A nanobody against a MerR-type protein from Lactobacillaceae

The target, an HTH merR-type domain-containing protein: MRIQEMAAESGLTTYALRFYERKGLVTPKRDARGDRDYSPVEQSAVHRIAMYRRAGLSVEEIKAIFTGMPTTEMITLLRTTRDKTIAQRQAMDETIAYLGEKIAHEEGRLKDGGQHIPTPSEDVDNDGLADN

The starting binder, a 120-residue nanobody: EVQLAESGGGLVEPGGSLRLSCAASGRSISIYDMGWGRQAPGKQRELVATITDDGFTGYVDSVKGRFTISRDNAKNTVYLQMNSLKPEDTAVYYCNAQRIGLGGITEESWGQGTQVTVSS

In silico complex, binder last:
Amino acid sequence: MRIQEMAAESGLTTYALRFYERKGLVTPKRDARGDRDYSPVEQSAVHRIAMYRRAGLSVEEIKAIFTGMPTTEMITLLRTTRDKTIAQRQAMDETIAYLGEKIAHEEGRLKDGGQHIPTPSEDVDNDGLADN
Amino acid sequence: EVQLAESGGGLVEPGGSLRLSCAASGRSISIYDMGWGRQAPGKQRELVATITDDGFTGYVDSVKGRFTISRDNAKNTVYLQMNSLKPEDTAVYYCNAQRIGLGGITEESWGQGTQVTVSS
């Protein structure tokens, strides 16, 4: 498998794949033309790297995992990473809710001839008092 | 040391399917990256499918989309589902177990092999 296909399949850039090779996380062989050839072993390693990077693990943490991180340390790292991911999901949910309120406000301005007229959410966006 | 025993090989018509099994003993496969290699007559053995201890897979281009590697750690078993078989898939198929550590592969075991023949 060539580097372009490996990048497309893993969701990584070719730059990232070259970087991970320099860091020793993956070692594709070179073909007769000098092009990288990702064997099944390198493909599975790249997919694992891609997942760990999406989860927010550092290159050094991934390297520690690949080189025999103790099981108790691994569990702690994975739990911490999961907790951070849950917090990020909650922050994204709040951002989505804000954008929904802002869209409704701008739609209301469009109905009023495009003049800026404050909406209840714009007037109370930080506290959401029930009397609005 | 992990010991590997393959089964499920046989004679099949082109376009047919086979499912290979690899029963492991001596050690749990949960600590190993597993794989299937094949050796056709007059050729070197090559890994054609791999699966990490946590389930990430890789394949050679000639089998991608046709072959599926899977593992069942509770049964200490690895599988290769082979679909749309072609005469060029004719080979002895070997189960592989690898453990990767500092500086590369620290442990590797191969099974005895099972013959797969795809008749033209």

The site centred on a helical stretch of the target that includes P40, V41, Q43, S44, H47, R48 and M51. The starting nanobody met it mainly through CDR2, with T50, T52 and F56 lying against the helix, while D53, D54 and the CDR1 residue D33 formed salt bridges with target R48. Residues are numbered sequentially along each chain, not by an antibody convention. All structures and binding effects here are predictions, and none of these nanobodies was made or assayed. Each trial was built on, and compared with, the best design so far, called the current lead.

Trial 1. G58A added a methyl group to a CDR2 glycine that had only grazed target P40, Q43 and S44. The variant was expected to be a stronger binder, and it became the current lead. A58 rested against target P40 and Q43, probably filling a small gap beside the helix. Nearby, F56 gained contact with target Q43, D54 exchanged its salt bridge to target R48 for a hydrogen bond to H47, and T50 lost its hold on target V41 and the P40 backbone. In CDR3, G104 formed a backbone-to-backbone hydrogen bond with target T67.

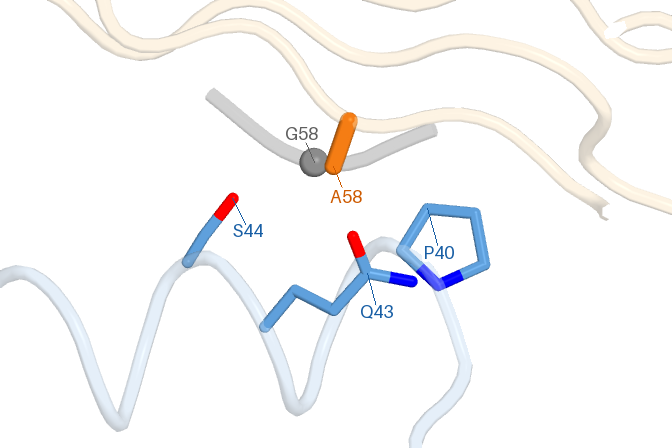
G58A beside target P40, Q43 and S44, with the old side chain in gray, the new one in orange and target residues in blue. The close-ups each come from a single predicted structure, whose polar contacts are dashed; a bond that most other predictions lack is treated as absent in the text.

Trial 2. T52N replaced a CDR2 threonine that leaned on target R48. The result was expected to be a far weaker binder. N52 hydrogen-bonded to target S44 and L102 reached target M74, but the salt bridge from D53 to target R48 disappeared, as did the backbone bond from G104 to target T67. The compact, branched threonine may have supported the arrangement around the arginine in a way that a more polar amide could not.

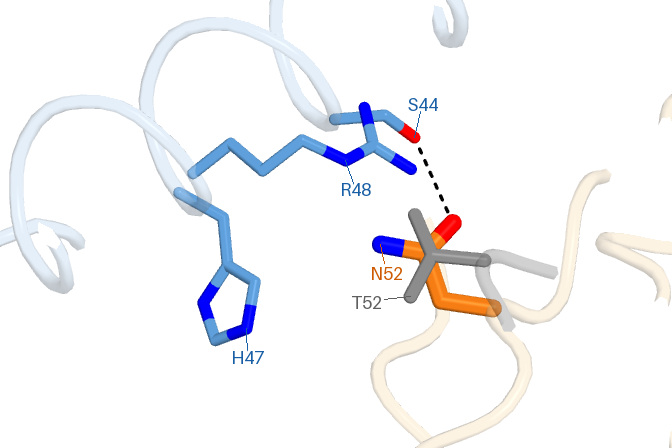
T52N with target S44, H47 and R48.

Trial 3. E108N removed a negative charge from a CDR3 position that had no lasting contact with the target. This design was expected to be a weaker binder. N108 also stayed clear of the target, while L102 gained contact with target M74 and G104 lost its bond to target T67. An indirect effect on the loop was possible, but the contacts gave no clear cause.

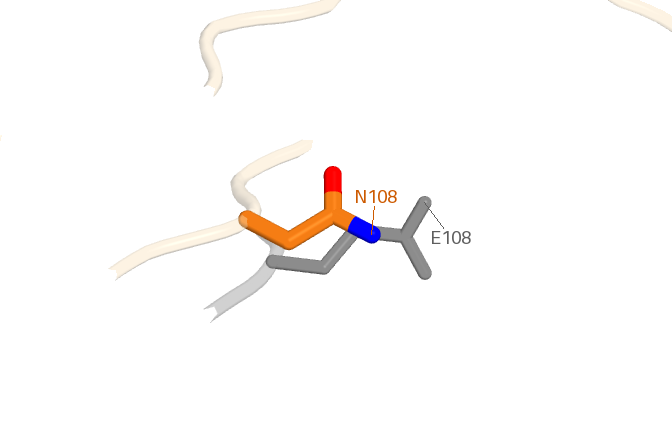
E108N, with no target residue near enough to be drawn.

Trial 4. F56L+G103Y+G104R altered CDR2 and CDR3 together. F56 had lain across target Q43, S44 and H47, G103 had brushed target T67 and G68, and G104 had made the backbone bond to T67. A far weaker binder was expected, and the variant could not be placed reliably on the target. Leucine lacks the broad face of an aromatic ring, and large side chains on adjacent glycines could have reshaped the loop, but these effects could not be separated.

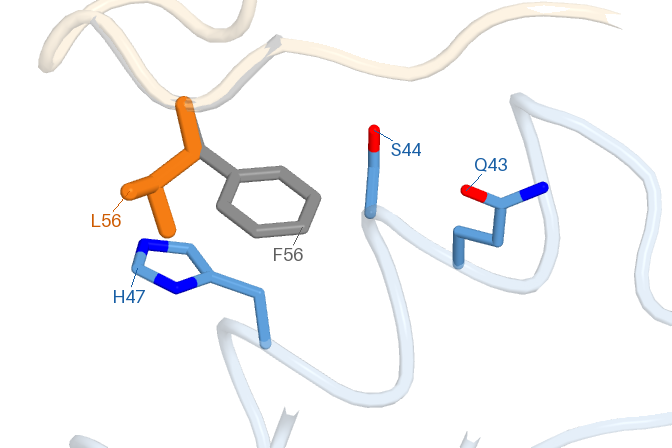
F56L near target Q43, S44 and H47, with the variant laid onto the current lead's pose.

Trial 5. G104E put an acidic side chain on the CDR3 glycine whose backbone bonded to target T67. The variant was expected to bind more weakly than the current lead. That bond was lost, and E104 merely skimmed target G68. Glycine permits backbone angles that other residues resist, which may have let the loop approach the target here.

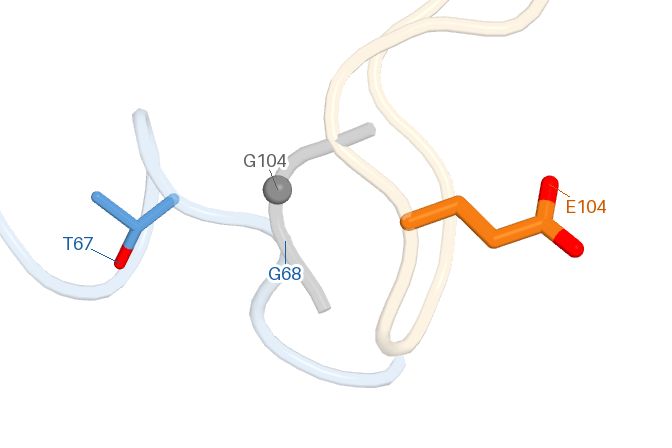
G104E with target T67 and G68.

Trial 6. D33T+F56W+A58L changed the CDR1 aspartate paired with target R48, the ring over target Q43, S44 and H47, and the alanine against target P40 and Q43. The combination was expected to be a much weaker binder, and its position on the target was uncertain. Threonine cannot form a salt bridge, and tryptophan and leucine may have crowded the helix. Any of these could have been responsible.

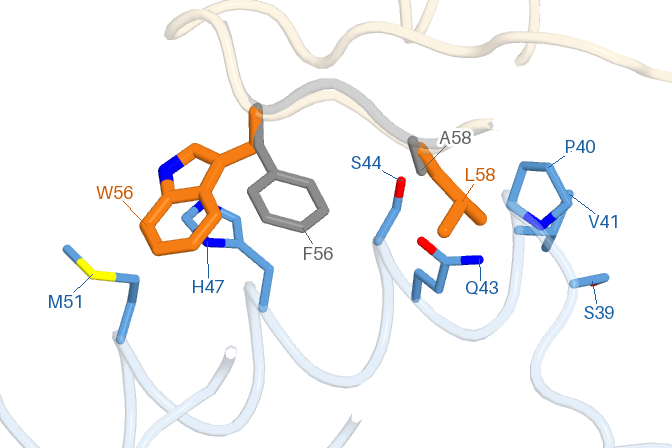
F56W and A58L near target P40, Q43, S44, H47 and neighbouring residues, with the variant laid onto the current lead's pose.

Trial 7. D54P+A58Y+G104L replaced binder residues that had, respectively, hydrogen-bonded to target H47, rested on target P40 and Q43, and bonded to the backbone of target T67. Binding was expected to be far weaker, and no dependable model of the complex emerged. Proline removes the carboxylate and constrains the backbone, while tyrosine and leucine need much more room than the residues they replaced. As in trial 6, a large residue at 58 accompanied the decline without being shown to cause it.

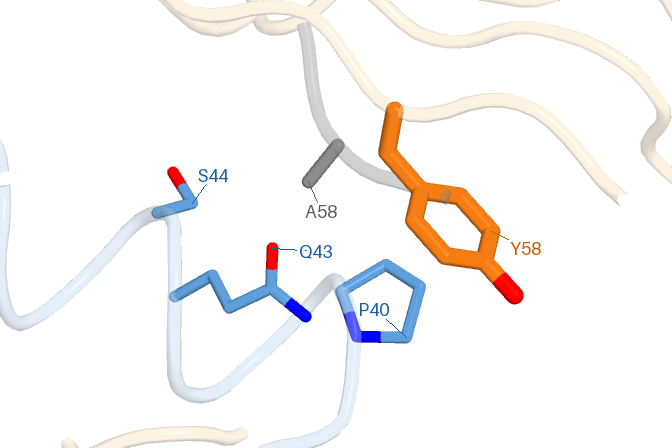
A58Y with target P40, Q43 and S44.

Trial 8. T52S kept the hydroxyl but removed the methyl of the threonine lying against target R48. This nanobody was expected to be a weaker binder. S52 made only glancing contact with target S44 and R48, and G104 lost its bond to target T67. Together with T52N, the result suggested that threonine's methyl and branched shape mattered, and that a polar group was not enough.

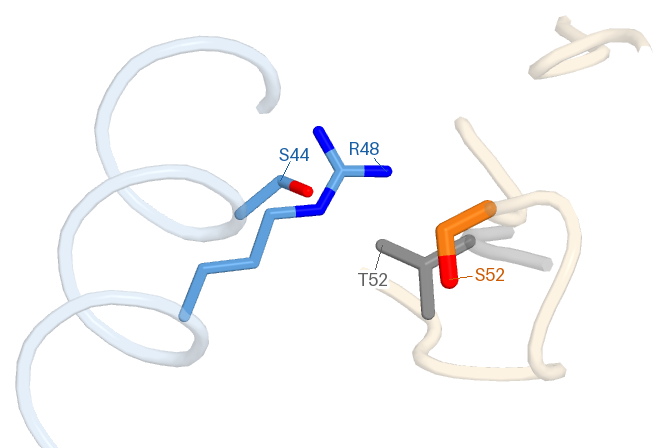
T52S with target S44 and R48.

Trial 9. G103S gave a small polar side chain to the CDR3 glycine that lightly touched target T67 and G68. The expectation was a weaker binder. S103 settled against target T67, but its neighbour G104 lost the backbone bond to that same residue. The new contact apparently did not repay the disturbance to the loop.

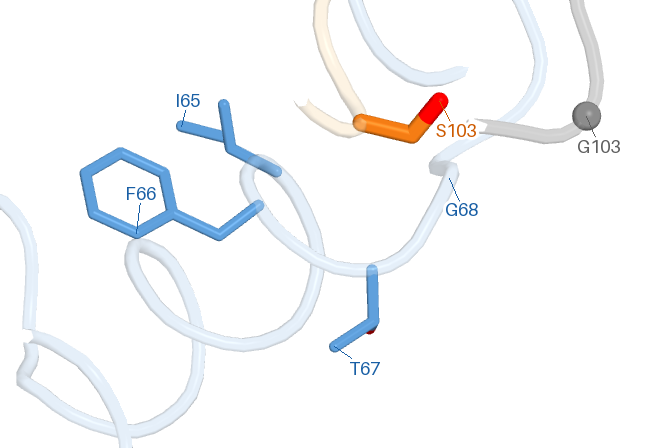
G103S with target I65, F66, T67 and G68, with the current lead laid onto the variant's pose.

Trial 10. T52S+G101T+G104M changed the threonine against target R48, a CDR3 glycine at the fringe of target G68, and the glycine bonded to target T67. The design was expected to be a far weaker binder and had no well-defined placement. T52S had been less damaging alone, so the loss of the glycines probably added to the cost, perhaps by restricting how CDR3 could bend.

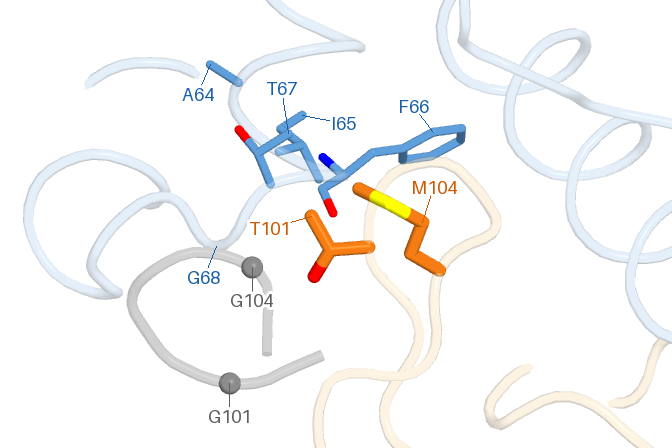
G104M and G101T near target A64 through G68, with the variant laid onto the current lead's pose.

Trial 11. Q98F+T106R+E108N changed three CDR3 residues, none of which had been in regular contact with the target. The variant was expected to be a much stronger binder and became the current lead, carrying G58A with it. The pose shifted. R106 hydrogen-bonded to the backbone of target F66 and lay against G68, while F98 and N108 remained out of contact. I100 gained contact with target S44 and A45, and T50 recovered its bond to the target P40 backbone. The bond from G104 to target T67 was lost, so it was dispensable in this pose.

Arginine is long enough to reach a backbone carbonyl near the end of a helix, which made R106 a plausible contributor. The gain nevertheless belonged to the whole set, since Q98F and T106R were never tried alone and E108N by itself had been unfavourable.

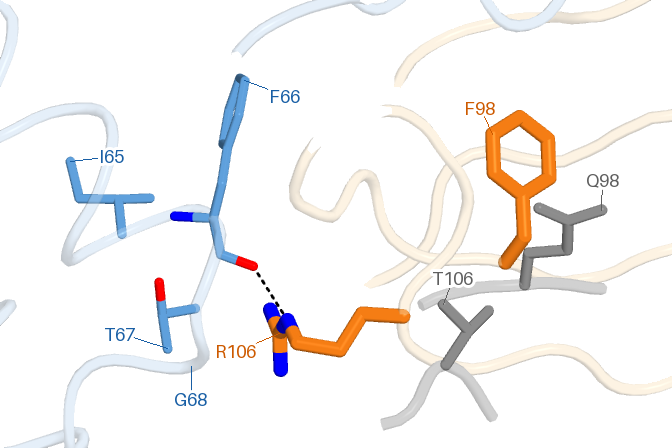
T106R and Q98F, with target I65, F66, T67 and G68.

Trial 12. D33P+F56G+G103S replaced the salt-bridge partner of target R48, the ring over target Q43, S44 and H47, and a glycine now bonded backbone-to-backbone with target G24 and L25. Against the current lead, this was expected to be a far weaker binder, and it found no convincing position on the target. Losing both a charge and an aromatic surface probably undermined the hold on the helix, and serine may also have disturbed CDR3.

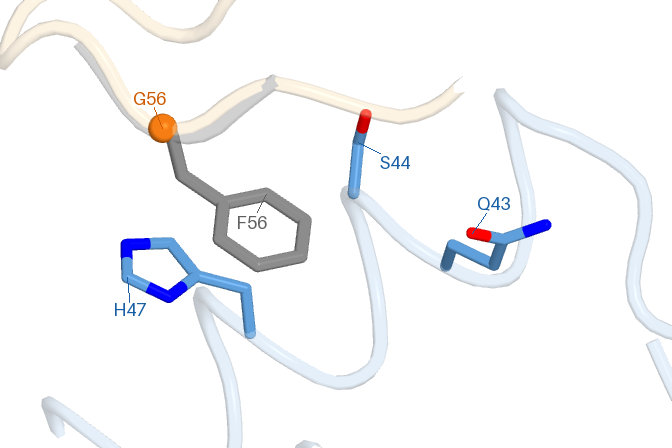
F56G near target Q43, S44 and H47, with the variant laid onto the current lead's pose.

Trial 13. D33I+Y59N+I105L changed the aspartate paired with target R48, a CDR2 tyrosine in slight contact with target P40 and Q43, and a CDR3 isoleucine against target V41. Much weaker binding was expected, with no trustworthy pose. Putting a hydrocarbon in place of the arginine's charged partner was a likely cost, although the other mutations could also have altered the loops.

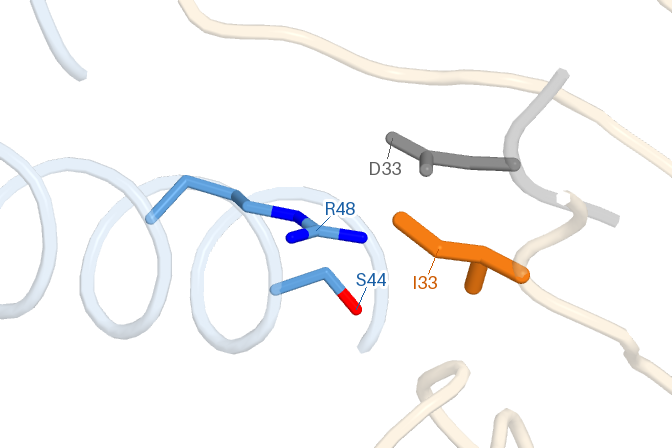
D33I with target S44 and R48.

Trial 14. D33L+I100P+L102V altered the same aspartate and two hydrophobic CDR3 residues. I100 had lain against target S44, A45 and F66, and L102 against target K63 and F66. The variant was expected to be a far weaker binder, and the complex could not be modelled with confidence. Besides removing the charge, these mutations probably reduced the cover over target F66, and proline may have bent the loop. Every variant lacking D33 had fared very poorly, but each had carried other mutations too.

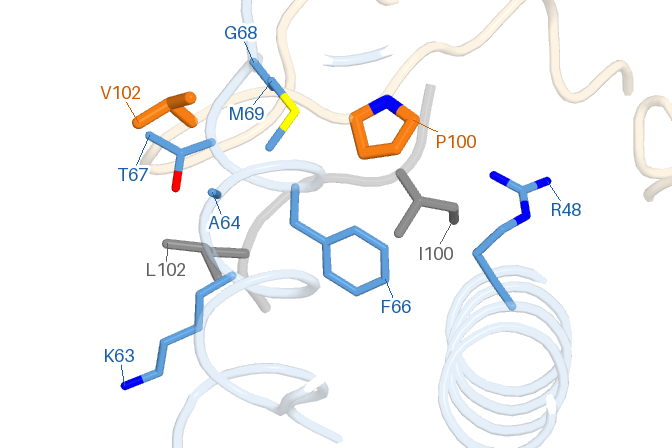
I100P and L102V near target R48, K63, F66 and neighbouring residues, with the variant laid onto the current lead's pose.

Trial 15. R99I exchanged a charged CDR3 residue, which made no persistent target contact, for a hydrophobic one. It was expected to be about as strong a binder as the current lead, which was retained. I99 did not engage the target either, and I100 lost its contact with target S44. Position 99 apparently contributed little directly.

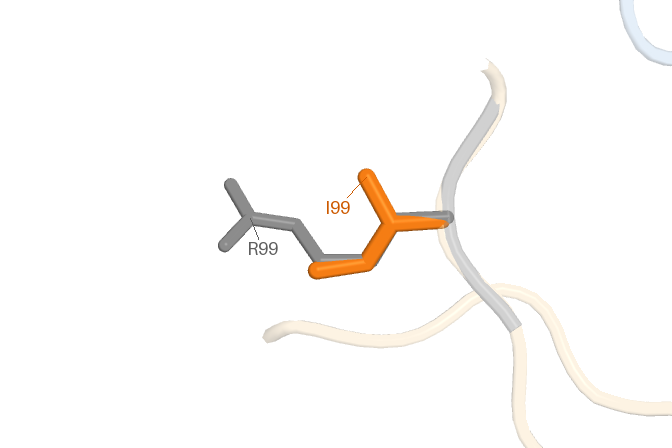
R99I, with no target residue near enough to be drawn.

Trial 16. D54G removed the CDR2 side chain that hydrogen-bonded to target H47. This variant was expected to be a weaker binder. G54 made no lasting contact, and the loss of that hydrogen bond was the simplest explanation, though added loop flexibility may have contributed.

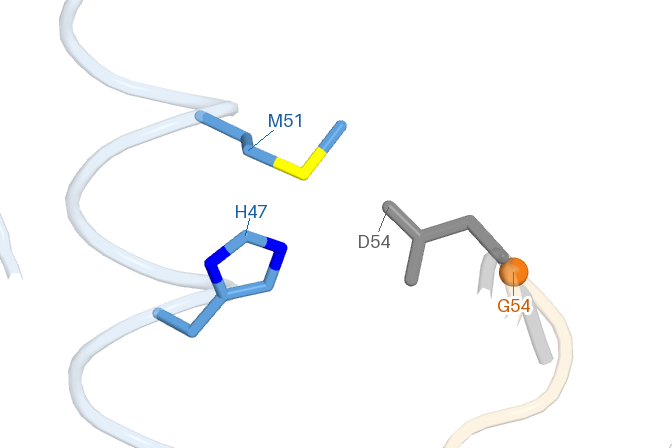
D54G with target H47 and M51.

The best design overall came from trial 11 and carried G58A+Q98F+T106R+E108N. It was expected to be a far stronger binder than the starting nanobody, and its interface was modelled with confidence.

Its sequence: EVQLAESGGGLVEPGGSLRLSCAASGRSISIYDMGWGRQAPGKQRELVATITDDGFTAYVDSVKGRFTISRDNAKNTVYLQMNSLKPEDTAVYYCNAFRIGLGGIRENSWGQGTQVTVSS

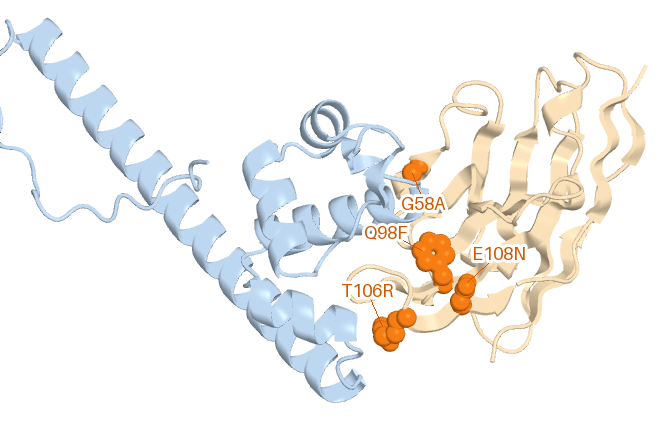
The whole final complex, with the target in pale blue, the binder in pale orange and the side chains that differ from the start as orange spheres.

For this target, the predictions favoured a binder that combined polar pairing with a close fit along the helix. Binder D33 and D53 supplied carboxylates for target R48, and D54 a hydrogen-bonding partner for target H47. Threonine was preferred at 52, a small methyl side chain at 58 suited target P40 and Q43, and the ring of F56 covered target Q43, S44 and H47. T50 and the framework residue V60 completed the contact around target P40. Of these, only positions 52, 54 and 58 were varied alone.

In CDR3, the favoured design had aliphatic side chains at 100 and 102 against target F66 and at 105 against target V41. G103 bonded to the backbone of target G24 and L25, and R106, accompanied by F98 and N108, reached the backbone of F66. The predictions argued against replacing T52 with serine or asparagine, stripping the side chain from D54, and adding side chains to G103 or G104, although the single glycine replacements were tried only in the earlier pose. On the less direct evidence of combined mutations, they also disfavoured losing the charge at 33, replacing F56 and placing a bulky residue at 58.